Researcher: An arginine on one of the target's loops is met by tyrosines from both antibody chains. What are the molecules?
The target is a CHAP domain-containing protein from Gammaproteobacteria: MDVSKFSQLLAKITRTTSTQKCARSIRVALQSSGAKIQQHPVAASDWGNTLQKLGFTKIMPQFDRPQKGDIYIIKATSKHSYGHIAGYSGSDWVSDFKQRTYDVYKDKKVTYEYYRLPN
The starting antibody Fv is: VH: EVQLVESGGGLVQPGGSLRLSCAASGFNFGDYDMNWVRQAPGKGLEWVSYIHRTGSDIYYADSVKGRFTISRDNAKNSLYLQMNSLRAEDTAVYYCARERSTTTGPVRGYDFEYWGQGTLVTVSS VL: DIVMTQSPLSLPVTPGEPASISCRSSQSLEDRFDYNQLDWYLQKPGQSPQLLIYLADDRASGVPDRFSGSGSGTDFTLKISRVEAEDVGVYYCMQSYNLYTFGQGTRLEIK

Predicted structure:
Amino acid sequence: MDVSKFSQLLAKITRTTSTQKCARSIRVALQSSGAKIQQHPVAASDWGNTLQKLGFTKIMPQFDRPQKGDIYIIKATSKHSYGHIAGYSGSDWVSDFKQRTYDVYKDKKVTYEYYRLPN
Amino acid sequence: EVQLVESGGGLVQPGGSLRLSCAASGFNFGDYDMNWVRQAPGKGLEWVSYIHRTGSDIYYADSVKGRFTISRDNAKNSLYLQMNSLRAEDTAVYYCARERSTTTGPVRGYDFEYWGQGTLVTVSS
Amino acid sequence: DIVMTQSPLSLPVTPGEPASISCRSSQSLEDRFDYNQLDWYLQKPGQSPQLLIYLADDRASGVPDRFSGSGSGTDFTLKISRVEAEDVGVYYCMQSYNLYTFGQGTRLEIK
């Protein structure tokens, strides 16, 4: 999987391109960058194993120093059953739209998972 | 302290062109999305244009699409609005506005936290 | 296109009395992250606009606590618990759900 191409494809997603399908947007960008994804969950919350199969390592959140191609997940809550997923383009966190910041939910009592490709 | 200073306003004939500048100081200009907002004399506020902090995303109000071009030079801490094919209805005070920082409070707002003093553009024969 | 409608458009108020301004949007401003993308601005006579309230109910820095915002979805309210002479001006709501649209403004005057 080409991290640079993944990051460049994320950078093309705009502030107003929202499709309300964050997992689909990340999947399409990953696949277009050479990721081989045979099966994947619908809910963003469940993508951890899929990312690890692609070679991502789960690490402690690095929101203060993100790197191109980093991916984070917000685990499902009772109000947001699908959770959330976004990738780092080098300048912005990007899901199905270009985000201002990583902590998108109003309720801050949520669980984050953070993933990085080694090397 | 945060300062935004617009300049370049003046009197111009219909069909003419004018370039507005907004000089920024007191903050890291390249970290902020910027907007132009205008106000016709005696009228309300109208959003004109947006530019992402890197310059990657640009949007315009329908009333100015194809005639106005927003740009920025982060090395010069400056925001610009090139206005072509000007019409009488473009007569307004033009404000530059800085969006909320993600580092100084709630991180999910798109509000205009700081505004300049404005510069008057008059389009008249 | 999102249409923002304010009422009243003119609001004469006796000093020390409360004031309330309504803002209604043509579609919900609540995003999928539970934020209402609605701001309030005040433009005092001869001045640039200044932010009062963002995200429907959060006060901007330096804004007195007599100003409060409320509402969700399509209906929003700005309240001033006790109007002071310095509160005179035009109040605008603005949606930031999809780009930006201002309401028509509400002129608050002391009577």

Modeller: That arginine is target R15, numbering sequentially along each chain. Heavy CDR-H3 reaches both it and target R100, while light CDR-L1 lies against target F97 and V104 to K106. All structures and binding effects here are predictions from modelled interfaces, not measurements.

Researcher: What does the first round, heavy E99Q, R100Y and Y110D in CDR-H3, do?

Modeller: It is expected to hurt. Heavy E99 pairs with target R15 and R100, and neutral glutamine loses those salt bridges. Heavy Y100 lacks the old backbone hydrogen bond to target R100. Heavy D110 gains a salt bridge there but gives up the ring's packing on both arginines. The new charge pair apparently cannot repay the combined losses.

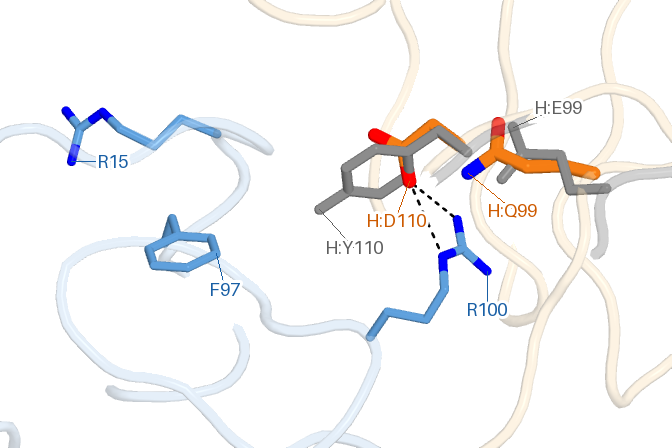
Heavy Y110D and E99Q near target R15, F97 and R100, with old side chains gray, new ones orange and target residues blue. These views use one predicted model apiece and draw its polar contacts as dashes; the text follows the consensus of the predictions, so the two can differ.

Researcher: What about heavy D33E, Y59E and R108S?

Modeller: These are expected to hurt badly, and no reliable binding arrangement emerges. In the reference, heavy Y59 in CDR-H2 rests on target T16, while heavy D33 and R108 only graze the target. Losing the ring may matter, but the swaps cannot be separated.

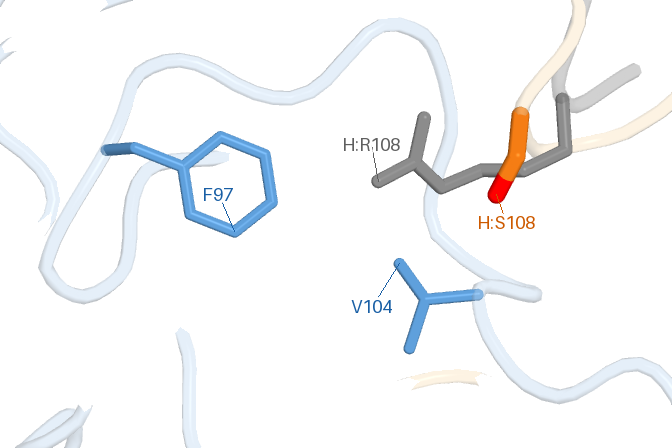
Heavy R108S, laid onto the earlier design's pose, near target F97 and V104.

Researcher: And heavy V107H with Y110E?

Modeller: Again the pair is expected to hurt a great deal, leaving the docking uncertain. Heavy V107 only brushes target R100 and T101, but heavy Y110 lies against both arginines. An aromatic face suits their flat, charged ends, which an acid may not replace, although position 110 never changes alone here.

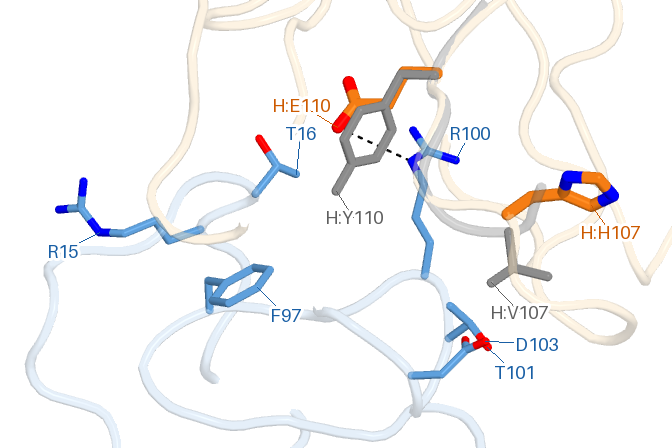
Heavy Y110E and V107H near target R15, R100 and T101.

Researcher: How do heavy S101Y and G105S fare?

Modeller: They are expected to help, and the variant becomes the reference. Heavy S101 hardly reaches target R100, whereas tyrosine packs against it and target T101. Heavy position 105, previously without a steady contact, now hydrogen-bonds to target T101 through its backbone. Heavy T102 and G109 lose their hold on target R100, so this CDR-H3 grip shifts, plausibly to a fuller one.

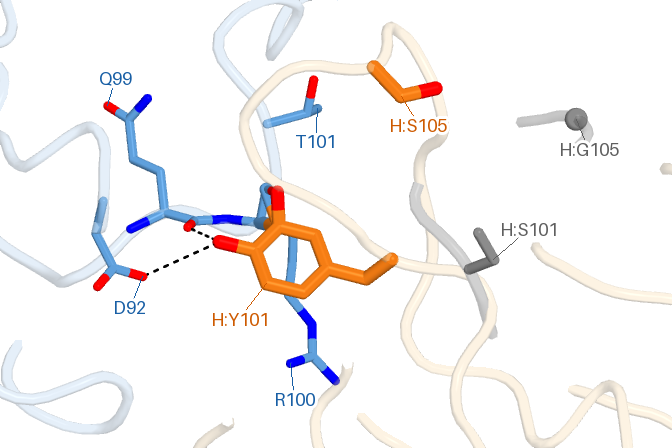
Heavy S101Y and G105S near target R100 and T101.

Researcher: What happens with heavy Y50E in CDR-H2?

Modeller: That swap is expected to hurt. Packing on target R15 gives way to a salt bridge, but light Y100 stops packing on that arginine and heavy Y59 loses target T16. I infer that the acid unsettles neighbouring contacts worth more than its own.

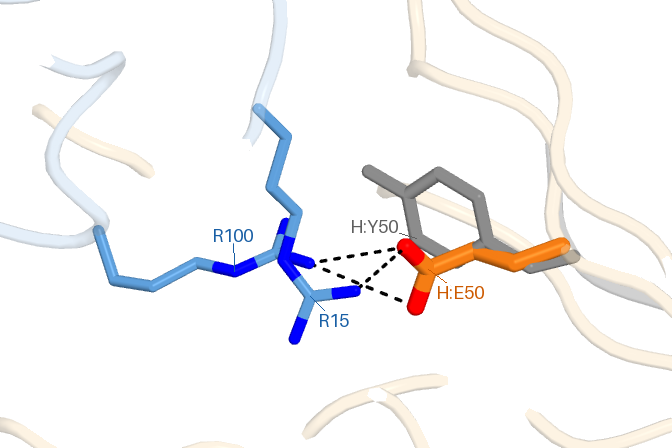
Heavy Y50E near target R15 and R100.

Researcher: What of heavy Y101P, P106Q and V107N?

Modeller: This round is expected to hurt severely, and the complex cannot be placed with confidence. The ring against target R100 and T101 is removed, while heavy positions 106 and 107 had little contact to lose. Relocating a proline, which restricts the backbone, could also reshape CDR-H3.

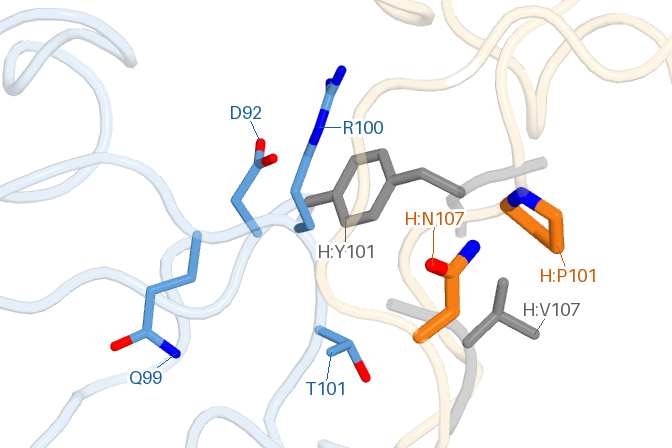
Heavy V107N and Y101P, laid onto the earlier design's pose, near target R100 and T101.

Researcher: And heavy Y50N with light D34E?

Modeller: Together they are expected to hurt sharply, with no dependable pose. In the reference, heavy Y50 leans on target R15, and light D34 in CDR-L1 hydrogen-bonds to target H80. Glutamate keeps the charge but may be too long for that bond, though either swap could be responsible.

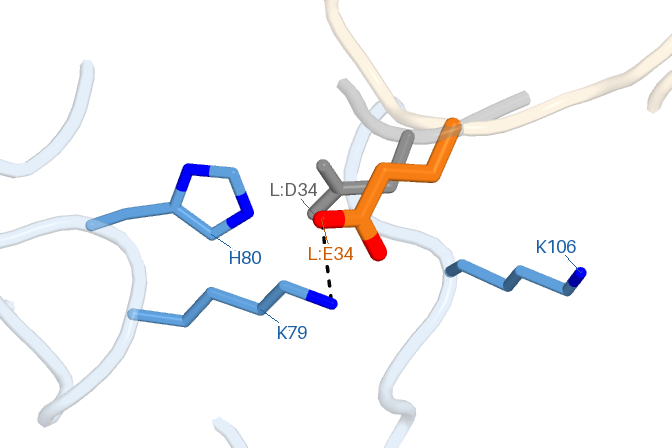
Light D34E near target K79, H80 and K106.

Researcher: Next, heavy Y50P and T102N with light Y35N?

Modeller: The combination is expected to help and becomes the reference. Light Y35 packs and hydrogen-bonds along target Y105 and K106 and reaches target K108; the smaller asparagine instead bonds to the backbone of target V104. Heavy P50 has no steady target contact, so the ring there is dispensable in this setting, and heavy position 102 stays marginal. Heavy D57 gains packing on target K98, but the contacts do not clearly explain the improvement.

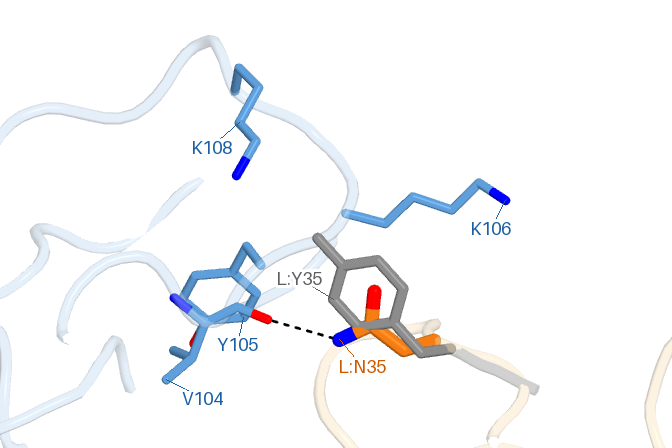
Light Y35N near target V104, Y105, K106 and K108.

Researcher: What does heavy D33G in CDR-H1 do?

Modeller: It is expected to hurt. By now heavy D33 forms a salt bridge with target R100, and glycine has no side chain to continue it. Losing that charge pair is the likeliest cause.

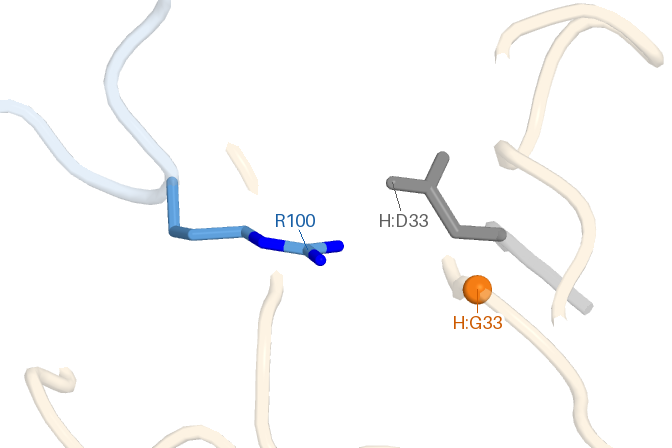
Heavy D33G near target R100.

Researcher: And heavy R108N?

Modeller: This CDR-H3 swap is expected to help, so it joins the reference. The arginine packs on target D103 and V104 but brings positive charge close to target K108. Asparagine packs on target T101 and V104 and hydrogen-bonds to the latter's backbone. Relieved repulsion and the new bond probably both contribute.

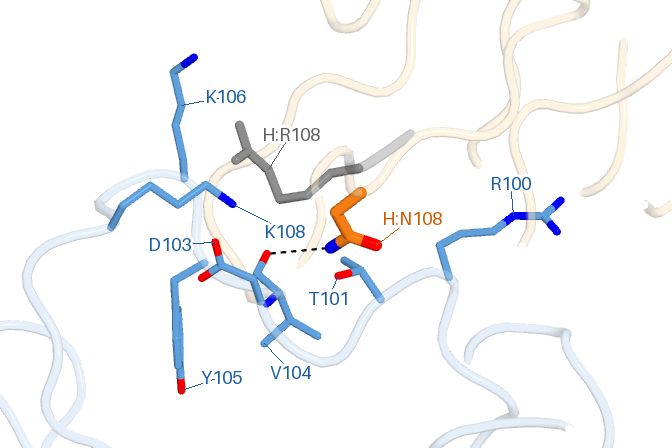
Heavy R108N near target T101, D103, V104 and K108.

Researcher: How about light Y100N in CDR-L3?

Modeller: Here asparagine is expected to hurt. The tyrosine both packs on target R15 and hydrogen-bonds to it, while the shorter side chain scarcely reaches it. Heavy N108 also loses its packing on target V104. The position seems to need tyrosine's reach and broad face.

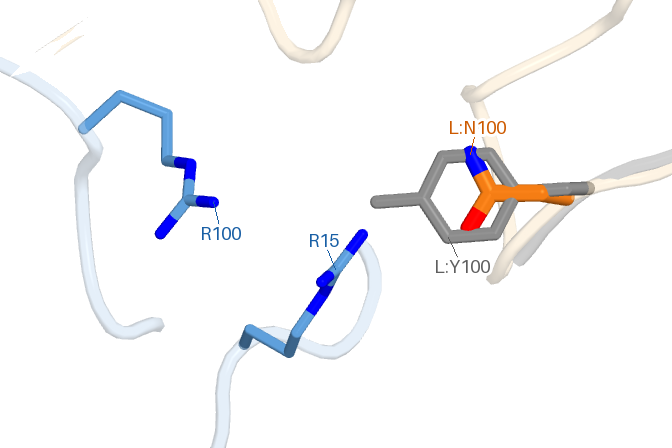
Light Y100N near target R15 and R100.

Researcher: What if heavy N102T restores the original residue?

Modeller: The reversal is expected to hurt. Neither residue does more than skim the target, yet with threonine, heavy Y59, heavy Y110 and light Y100 all lose their packing on target R15. Asparagine may act indirectly, through the shape of CDR-H3.

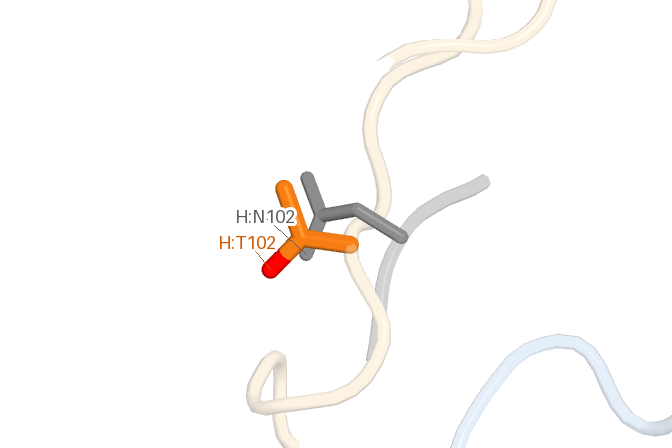
Heavy N102T, with no target residue close enough to be drawn.

Researcher: What about heavy N108A and Y110T with light F33W?

Modeller: They are expected to hurt heavily, and no trustworthy complex results. The heavy swaps remove the side chains that bond to target V104 and cover both arginines. Light F33 nestles among target H84, F97, V104 and Y105, with a backbone hydrogen bond to target K106, and tryptophan may be too bulky there. The blame cannot be divided.

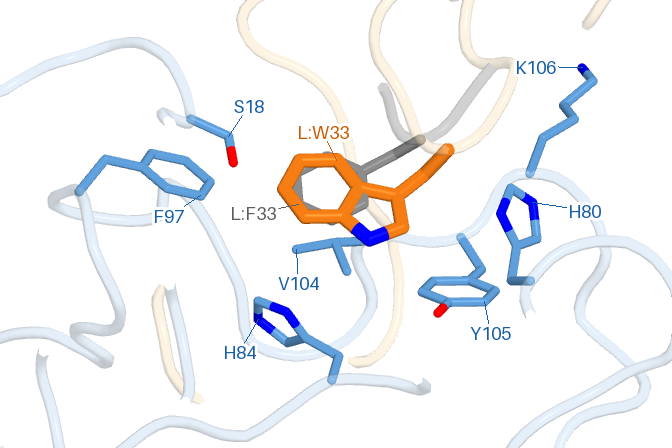
Light F33W near target H84, F97, V104 and Y105.

Researcher: And light D34L?

Modeller: Even alone, it is expected to hurt greatly. Aspartate makes a salt bridge with target K79 and a hydrogen bond to target H80; leucine merely packs on the histidine. Heavy Y59, E99 and Y110 also lose contacts with target R15, suggesting that this polar anchor helps position the whole antibody.

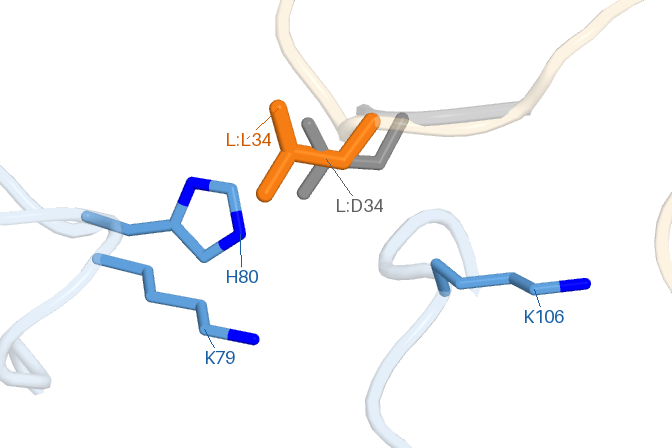
Light D34L near target K79, H80 and K106.

Researcher: Which design comes out best overall?

Modeller: The reference carrying heavy Y50P, S101Y, T102N, G105S and R108N, plus light Y35N. It is predicted to bind far better than the start, with a confidently modelled interface.
Its sequence is: VH: EVQLVESGGGLVQPGGSLRLSCAASGFNFGDYDMNWVRQAPGKGLEWVSPIHRTGSDIYYADSVKGRFTISRDNAKNSLYLQMNSLRAEDTAVYYCARERYNTTSPVNGYDFEYWGQGTLVTVSS VL: DIVMTQSPLSLPVTPGEPASISCRSSQSLEDRFDNNQLDWYLQKPGQSPQLLIYLADDRASGVPDRFSGSGSGTDFTLKISRVEAEDVGVYYCMQSYNLYTFGQGTRLEIK

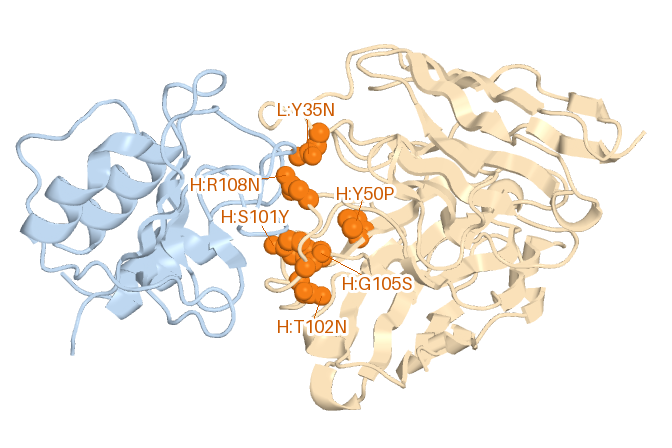
The whole final complex, with the target pale blue, the binder pale orange and side chains that differ from the start as orange spheres.

Researcher: So what does this target want from a binder?

Modeller: The predictions favor surrounding target R15 and R100 with both rings and acids: tyrosines at heavy 59, 101 and 110 and light 100, with heavy D33 and E99 supplying charge. They favor a short acid at light 34 for target K79 and H80, neutral asparagine at heavy 108 for the backbone of target V104, and asparagine over threonine at heavy 102.

The best model also keeps light F33 in its largely hydrophobic niche, light N35 at target V104, and further charge pairs: heavy R53 with target D92, heavy D57 with target K98, and light R32 with target D96. Their individual worth is untested.

The predictions disfavor positive charge near target K108, a hydrophobic residue at light 34, shortening light Y100 and removing the acid at heavy 33. Although the site is rich in positive charge, variants that trade a contacting tyrosine for an acid are consistently predicted to bind worse.